Part of this target's surface is greasy and part is strongly acidic, and the two lie side by side. A short strand of branched aliphatic residues invites hydrophobic side chains, while the loops and helices around it carry several aspartates and glutamates, along with backbone groups that need polar partners. A binder has to satisfy both chemistries at once, and a side chain suited to one may be wasted, or worse, a few ångströms away on the other.

The target is a Toprim domain-containing protein from Candidatus Altarchaeota, and the binder is a nanobody. Structures and binding outcomes alike are computed from models of the two proteins together; nothing here is measured. Residue numbers simply count along each chain as shown, not by an antibody scheme.

Target sequence: MGAMKDKQDILEEFLESLDCPIIVEGRRDAEALMKLDVDEGDIVVLNKGQSLLETVEALQDCSEVIILTDMDRAGKVLRKKLLKMMGAYGIHEKRRPRELFSQLRLSHVEGL

Starting nanobody sequence: EVQLVESGGGLVQAGGSLRLSCVASGILASNVLMAWYRQPPGNERDWVATIKRDRTKYADSVKGRFTVSRDNAKNTLYLQMNSLEPEDTATYYCWDLNINIWGQGTLVTVSS

Predicted complex (target, then binder):
């Protein structure tokens, strides 16, 4: 039953869903994912000022990427900017991992 | 902290070849997801190539002429540039996307 899923089940499904590049806001977010055995090579640490477009350009061979910017207002703004740029390159967001992350009631990936 | 240092740039005649190196120093980076960019004089930086693990993707303008490779024992990423054209003149940068670190660049000048 979905309403009775416990936190461990959600975390397991979240980790299993991480099968394409994962954009995070900072190195501490990347460290948190690596402690949970996410491959460092799948993690992309965002350069928030200058290089959002360059990040997207470098990933243009990918059909899907995961966006795990912070769940606060600033992180949601970053996600919206990324989605707009990704659209120009035909890169789609894999949304399920962010949806599962939001069910963990954490504000940022570092909190894992 | 990790630094990336590019080298191997210089003056070369059209039709010639150069091999650029990007050496990681300091704390060992994964070097799993990396890219080459170039900035022609007076222009914005352009994507050249991305390597993820063993897979590479190239900009159309360099396909068949440029090859990315790596030597993990030396923490070095290479860009072999063949059949150089004057429009390849640029400062070439390497970028480690996993930790969001750029090198300082190496200048390649291709004379006609």
């Amino acid at each position: 039953m979905g309403a009775m899923k416990d936190k461990q089940d959600i975390l397991e499904e979240f980790l299993e869903s991480l099968d394409c590049p994962i954009i995070v806001e900072g190195r501490r977010d990347a460290e948190a994912l690596m402690k949970l055995d996410v491959d460092e090579g799948d993690i992309v640490v965002l350069n928030k000022g200058q290089s959002l477009l360059e990040t997207v350009e470098a990933l243009q061979d990918c059909s899907e990427v995961i966006i795990l910017t912070d769940m606060d207002r600033a992180g949601k703004v970053l996600r919206k900017k990324l989605l707009k740029m990704m659209g120009a390159y035909g890169i789609h967001e894999k949304r399920r991992p962010r949806e599962l992350f939001s069910q963990l009631r954490l504000s940022h990936v570092e909190g894992l | 902290e990790v630094q990336l240092v590019e080298s191997g740039g210089g003056l070369v005649q059209a039709g010639g070849s150069l091999r650029l190196s990007c050496v990681a120093s300091g704390i060992l980076a994964s070097n799993v997801l990396m890219a080459w960019y170039r900035q022609p004089p007076g222009n914005e930086r352009d994507w050249v190539a991305t390597i993820k693990r063993d897979r590479t993707k190239y900009a159309d303008s360099v396909k068949g002429r440029f090859t990315v490779s790596r030597d993990n024992a030396k923490n070095t990423l290479y860009l072999q540039m063949n059949s150089l054209e004057p429009e390849d003149t640029a400062t070439y940068y390497c970028w480690d996307l996993n930790i969001n670190i750029w090198g300082q660049g190496t200048l390649v000048t291709v004379s006609s």

The starting nanobody is the first incumbent. Its modelled placement on the target is too uncertain for contacts to be read.

The first variant carries two swaps: leucine 33 to arginine in the first binding loop (CDR1), and lysine 52 to leucine in the second (CDR2). What the old residues touch is unknown. Together the swaps are predicted to be harmless, with binding about level, and the incumbent stays. The new placement is no more certain, so although charge arrives at one position and leaves the other, no cause can be assigned.

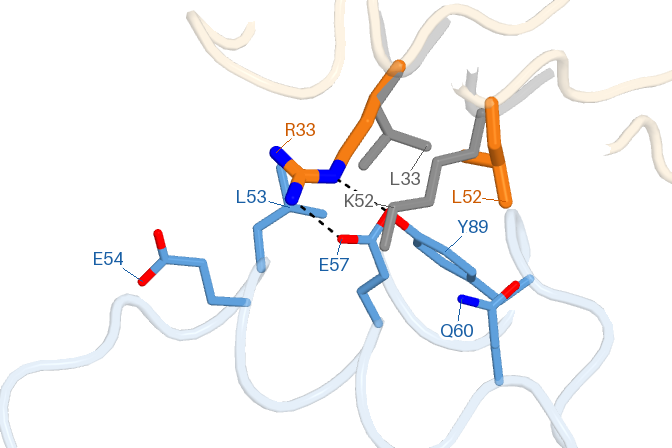
Leucine 33 to arginine and lysine 52 to leucine, with the old binder laid onto the new pose; old side chains are gray, new ones orange, and target residues, including Glu54, Glu57 and Gln60, blue. Only one of the repeated predictions is pictured each time, with dashes for its possible hydrogen bonds; the text follows the consensus of the predictions, so the two can differ.

Next come arginine 53 to tyrosine in CDR2 and asparagine 100 to isoleucine in the third loop (CDR3), again with no readable contacts beforehand. This variant is predicted to bind worse than the incumbent, which is kept. One swap removes a positive charge and the other a polar amide. Either loss could matter, but the pair cannot be separated, and the contacts remain unreadable.

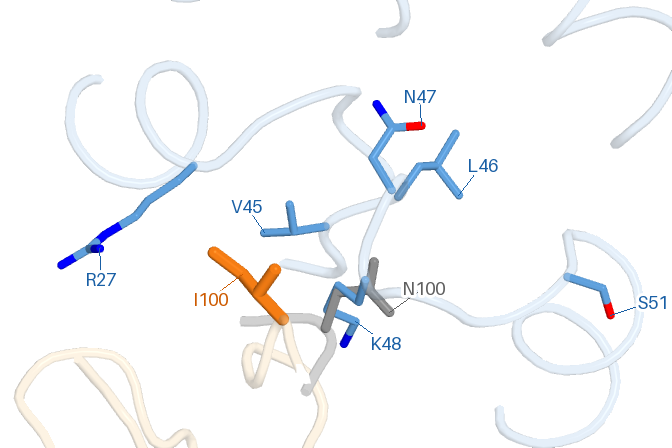
Asparagine 100 to isoleucine, near target residues Arg27, Val45, Leu46 and Asn47.

A single swap follows in CDR3, leucine 97 to valine, whose starting contacts are equally obscure. It is predicted to be harmful, and the incumbent stands. Valine is as greasy as leucine but smaller, so a change in polarity is an unlikely culprit; without a dependable placement, little more can be said.

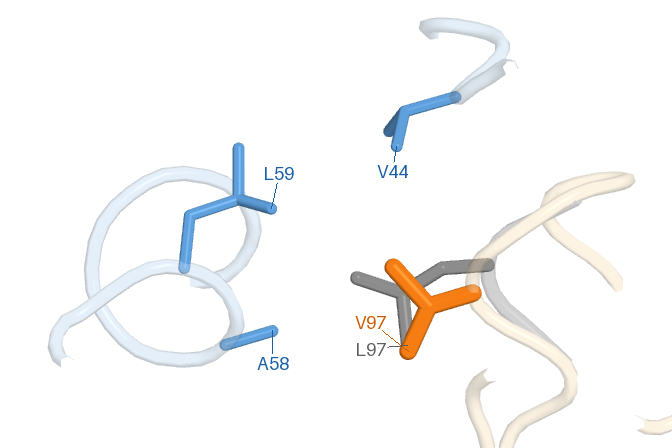
Leucine 97 to valine, near target residues Val44, Ala58 and Leu59.

The next variant pairs leucine 33 to methionine in CDR1 with asparagine 98 to alanine in CDR3, both starting from unknown contacts. It is predicted to bind better and becomes the incumbent. The model now settles into a readable placement: Met33 lies against the target's Pro21, Val44 and Leu59, while Ala98 makes only light contact with its Ala30, Glu40, Ile43 and Val45. Both new side chains are uncharged and suit these largely nonpolar surroundings, but the credit is shared.

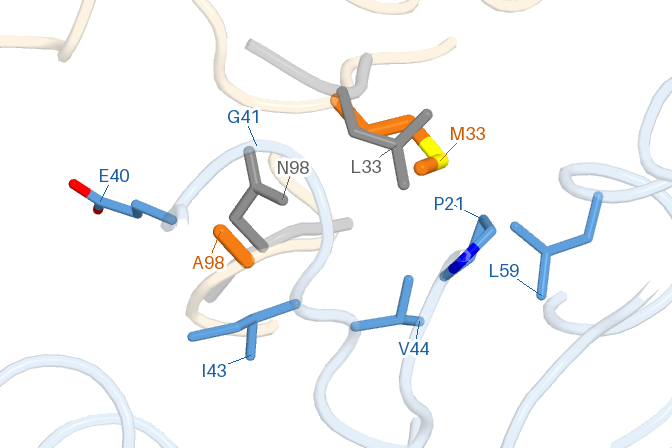
Leucine 33 to methionine and asparagine 98 to alanine, near target residues Pro21, Val44, Leu59, Glu40 and Ile43.

Asparagine 31 to glutamine in CDR1 now joins arginine 53 to valine in CDR2. In the incumbent, Asn31 hydrogen-bonds to the target's Asp39 and rests on Gly41, while Arg53 forms salt bridges with target Asp39 and Asp42. The variant is predicted to bind far worse, so the incumbent remains, and the trustworthy placement is lost. Removing a positive charge that faces two aspartates is a likely contributor, though the glutamine may share the blame.

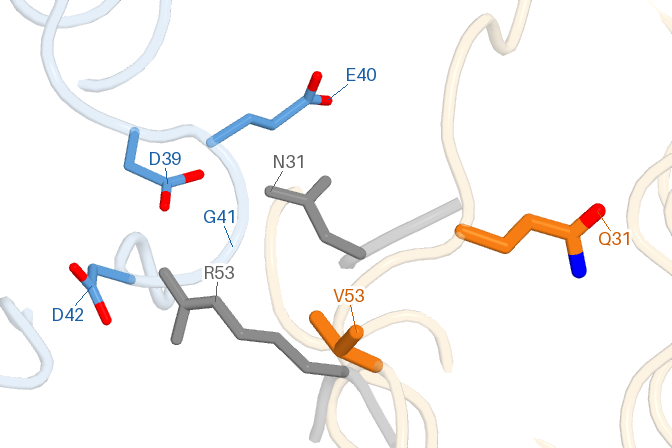
Asparagine 31 to glutamine and arginine 53 to valine, with the variant laid onto the earlier design's pose, near target residues Asp39, Gly41 and Asp42.

Lysine 52 in CDR2, which forms a salt bridge with the target's Asp42, is swapped for tyrosine. This is predicted to be helpful by a large margin, and the variant takes over as incumbent. Tyr52 hydrogen-bonds to Asp42 and also covers target Pro21 and Cys62. Elsewhere, the packing of Asn31 on target Gly41 and of Trp102 on target Asn47 disappears. A side chain both aromatic and polar probably suits this mixed patch better than charge alone.

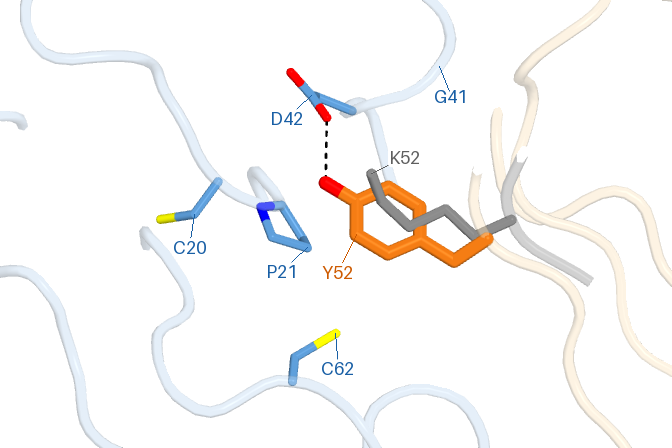
Lysine 52 to tyrosine, near target residues Pro21, Asp42 and Cys62.

Asparagine 100, in CDR3, becomes threonine. The asparagine's side chain hydrogen-bonds to the backbone of the target's Leu46 and packs against Val45 and Asn47, while its own backbone hydrogen-bonds to target Arg27. The swap is predicted to be severely harmful, and the incumbent is unchanged. No reliable placement survives. Threonine is polar too, but smaller and without an amide, so it may not replace what asparagine does here.

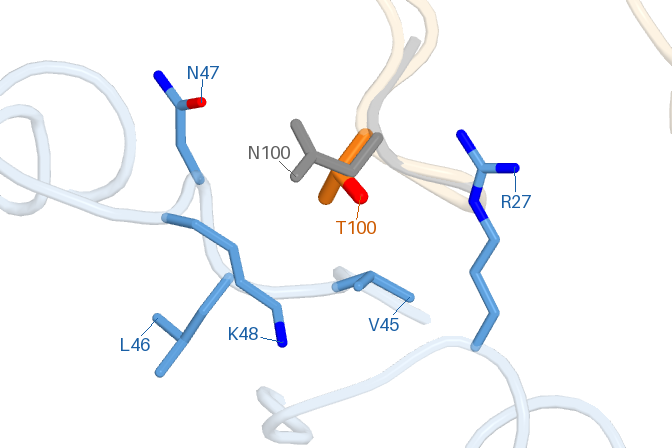
Asparagine 100 to threonine, with the variant laid onto the earlier design's pose, near target residues Arg27, Val45, Leu46 and Asn47.

Two swaps arrive together: threonine 50 to isoleucine in CDR2 and leucine 97 to arginine in CDR3. Thr50 packs on the target's Ala58, and its side chain hydrogen-bonds to that residue's backbone; Leu97 packs on target Val44 and exchanges a backbone-to-backbone hydrogen bond with Val45. The pair is predicted to bind far worse, and the incumbent holds. With no dependable placement, the fault cannot be divided, but isoleucine cannot hydrogen-bond through its side chain, and arginine brings charge to a greasy strand.

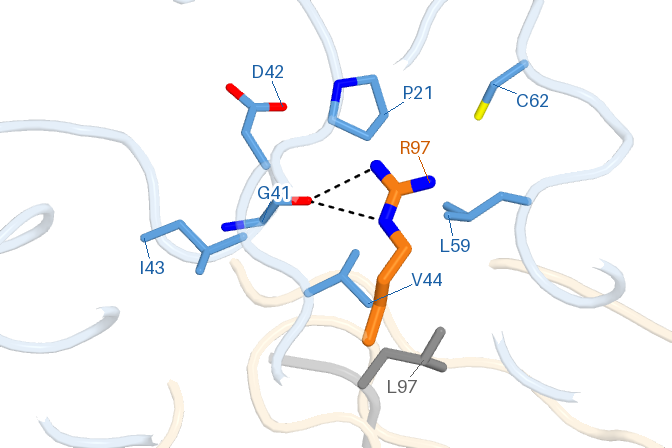
Leucine 97 to arginine, near target residues Ile43, Val44, Leu59 and Asp42.

Methionine 33 in CDR1, nestled against the target's Pro21, Val44 and Leu59, is swapped for tryptophan. Predicted binding falls sharply, the modelled placement becomes unreliable, and the incumbent stays. Both residues are hydrophobic, but tryptophan is much bulkier, so the likeliest inference is that this pocket lacks the room.

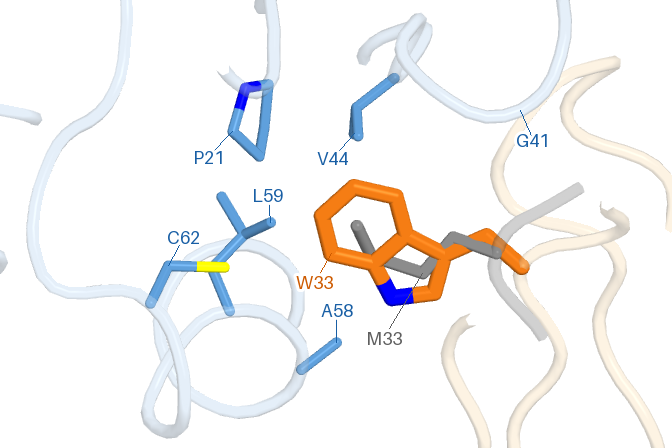
Methionine 33 to tryptophan, near target residues Pro21, Val44, Ala58 and Leu59.

Asparagine 31 to arginine is the next swap. In this incumbent, the CDR1 asparagine does little more than graze the target's Gly41. Even so, the change is predicted to be very harmful, and the incumbent is retained. The acidic neighborhood might seem to welcome a positive charge, yet the placement is no longer dependable, and the few contacts known beforehand do not explain the size of the drop.

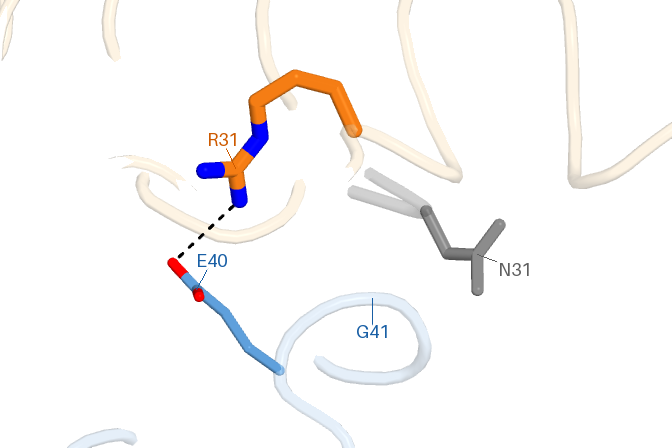
Asparagine 31 to arginine, near target residues Glu40 and Gly41.

Another pair swaps alanine 29 to proline in CDR1 and isoleucine 101 to phenylalanine in CDR3. Ala29 packs on the target's Glu40; Ile101 has only slight contact with target Arg27. Together they are predicted to bind far worse, leaving the incumbent in place. No trustworthy contacts remain to show which swap does the damage, and the modest contacts lost do not account for it.

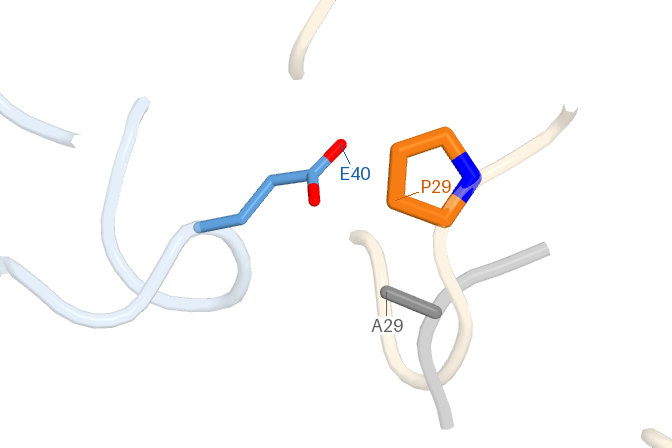
Alanine 29 to proline, near target residue Glu40.

In CDR3, alanine 98 to aspartate tests a position that lightly touches the target's Ala30, Glu40, Ile43 and Val45. The result is predicted to be strongly harmful; the incumbent is kept, and the placement can no longer be trusted. An acid beside target Glu40 and several nonpolar residues probably meets both charge repulsion and poor company.

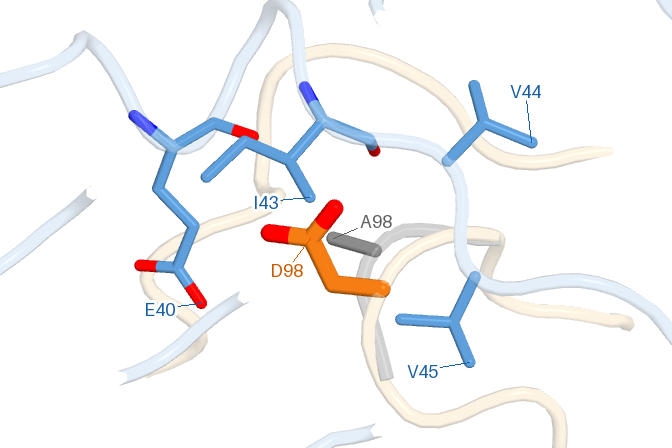
Alanine 98 to aspartate, with the variant laid onto the earlier design's pose, near target residues Glu40, Ile43, Val44 and Val45.

Valine 32, in CDR1, packs on the target's Glu40 and is now swapped for arginine. The variant is predicted to bind better and becomes the incumbent. Arg32 forms a salt bridge with Glu40, and Trp102 regains its packing on target Asn47. Opposite charge is likely a better answer to a glutamate than a greasy valine, which can touch the acid but not pair with it.

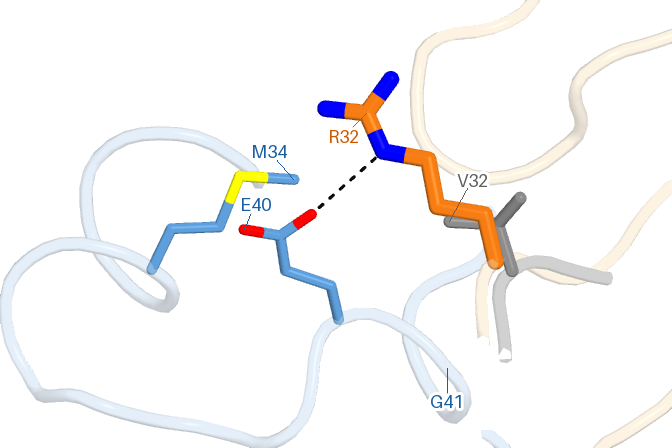
Valine 32 to arginine, near target residues Met34, Glu40 and Gly41.

Asparagine 100 is swapped again, this time to valine. In the present incumbent, it packs on the target's Val45, and its side chain hydrogen-bonds to the backbone of Leu46. Valine is predicted to be far worse, so the incumbent remains. Val100 still packs on Val45, and on Asn47 as well, but the Leu46 hydrogen bond is gone. Ile99 and Ile101 also lose contacts with target Arg27. Greasy contact apparently does not repay the lost polar one.

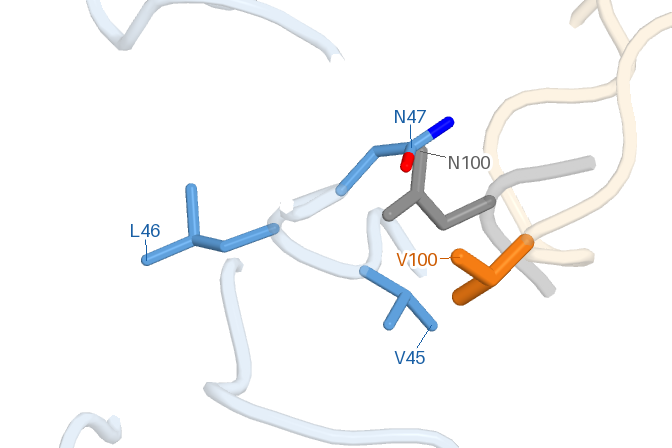
Asparagine 100 to valine, near target residues Val45, Leu46 and Asn47.

Arginine 53 in CDR2, salt-bridged to the target's Asp42, becomes phenylalanine. This is predicted to bind worse, and the incumbent survives. Phe53 does pack on target Asp39, Gly41 and Asp42, so contact is not lacking. What is missing is positive charge, which an aromatic ring cannot supply to a pair of aspartates.

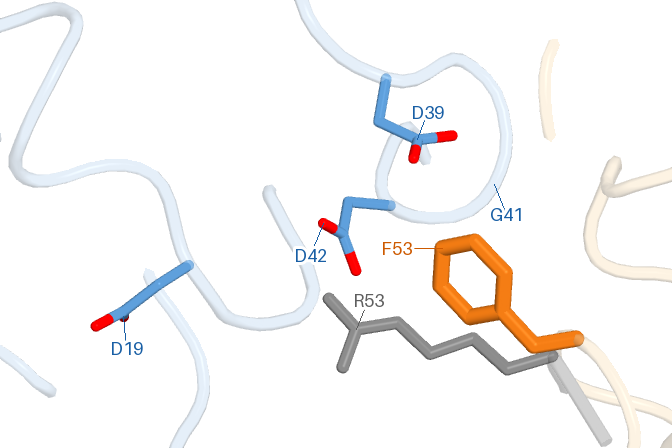
Arginine 53 to phenylalanine, near target residues Asp19, Asp39, Gly41 and Asp42.

Leucine 97 to valine returns, now with the old contacts visible: packing on the target's Val44 and a backbone-to-backbone hydrogen bond with Val45. It is predicted to be far worse than the incumbent, which stays. Val97 keeps both contacts, while Met33 loses its touch on target Pro21. Valine's smaller size may leave the greasy surface less well filled, but the contacts alone do not explain so large a fall.

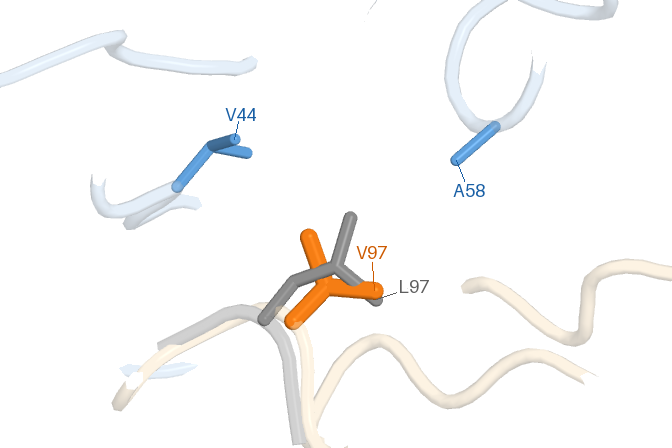
Leucine 97 to valine, near target residues Val44 and Ala58.

Asparagine 31, which here hydrogen-bonds to the target's Asp39 and packs on Gly41, is swapped for lysine. The change is predicted to be harmless, with no real gain, so the incumbent is kept. Lys31 only brushes Gly41, and the hydrogen bond to Asp39 is gone, which suggests that this bond is dispensable. Why lysine is tolerated when arginine was not is unclear from the contacts.

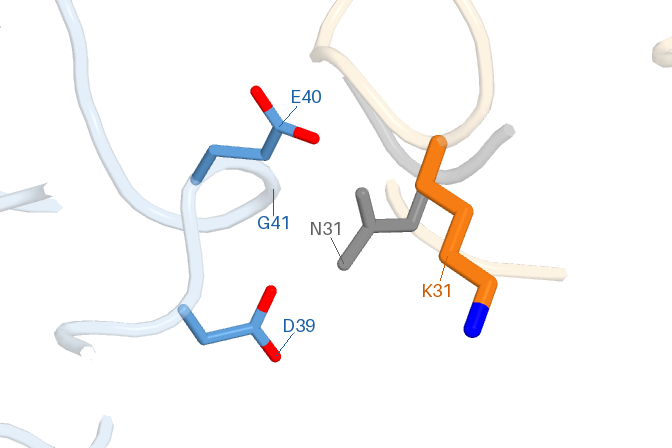
Asparagine 31 to lysine, near target residues Asp39, Glu40 and Gly41.

Arginine 53 to lysine keeps the positive charge opposite the target's Asp42. Predicted binding is essentially level, and the incumbent is not displaced. Lys53 forms salt bridges with both Asp39 and Asp42. The likely lesson is that charge matters more here than the exact side chain carrying it.

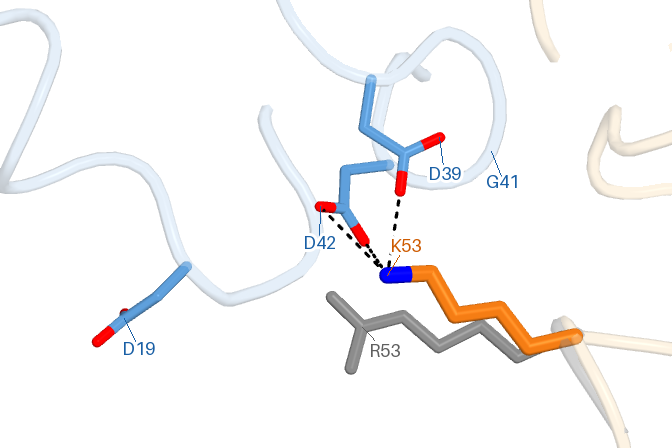
Arginine 53 to lysine, near target residues Asp19, Asp39, Gly41 and Asp42.

Leucine 97 meets one more swap, to phenylalanine, from the same contacts with the target's Val44 and Val45. The variant is predicted to be far worse, and the incumbent stands. Phe97 keeps those contacts and adds Ala58, but Asn31 loses its hydrogen bond to target Asp39, and Trp95 its packing on Glu54 and Thr55. The larger ring may disturb its surroundings, since local contact is not what is lost.

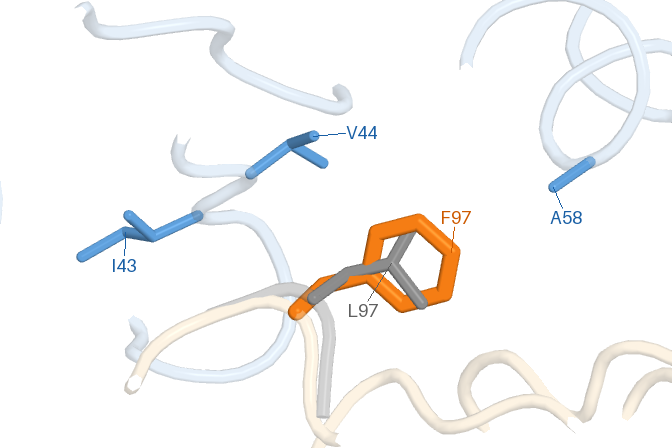
Leucine 97 to phenylalanine, near target residues Ile43, Val44 and Ala58.

The overall best is therefore the variant that introduced Arg32. It differs from the starting nanobody by four swaps, valine 32 to arginine, leucine 33 to methionine, lysine 52 to tyrosine and asparagine 98 to alanine, and is predicted to bind far better than that start.

Final nanobody sequence: EVQLVESGGGLVQAGGSLRLSCVASGILASNRMMAWYRQPPGNERDWVATIYRDRTKYADSVKGRFTVSRDNAKNTLYLQMNSLEPEDTATYYCWDLAINIWGQGTLVTVSS

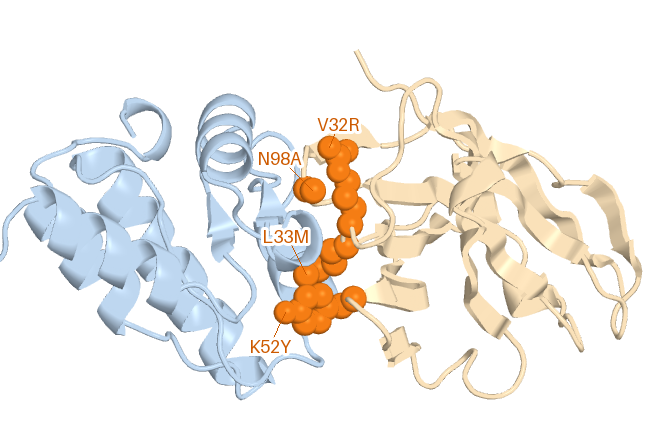
The whole final complex, with the target pale blue, the binder pale orange, and the side chains that differ from the start shown as orange spheres.

What this target wants, as far as the predictions show, is a greasy center with charged and polar partners around it. At position 97 they favor leucine: valine and phenylalanine both do worse, although each keeps the main contacts. At 33 they favor methionine against the target's Pro21, Val44 and Leu59, and disfavor bulky tryptophan; methionine's own benefit is uncertain because it arrived with alanine 98. At 98, small and neutral looks suitable, with the same doubt, while an acid is best avoided.

Around that center, the acids call for matched partners. Position 52 favors tyrosine, which combines a hydrogen bond to target Asp42 with cover for Pro21 and Cys62. Position 32 favors arginine, facing Glu40, and position 53 a positive charge, from arginine or lysine, facing Asp42. Positive charge is not welcome everywhere, though: at 31, asparagine and lysine serve equally well, but arginine does not.

Position 100 favors asparagine, whose side chain reaches the backbone of Leu46; neither threonine nor valine replaces it. Thr50 also makes a polar contact, with the backbone of Ala58, but its importance is unproven because its only swap came with another. The same caution applies to positions 29 and 101. Overall, the predictions favor keeping the polar contacts at 52 and 100, matching the acids at 32 and 53 with positive charge, and avoiding both added bulk and added acid near the greasy strand.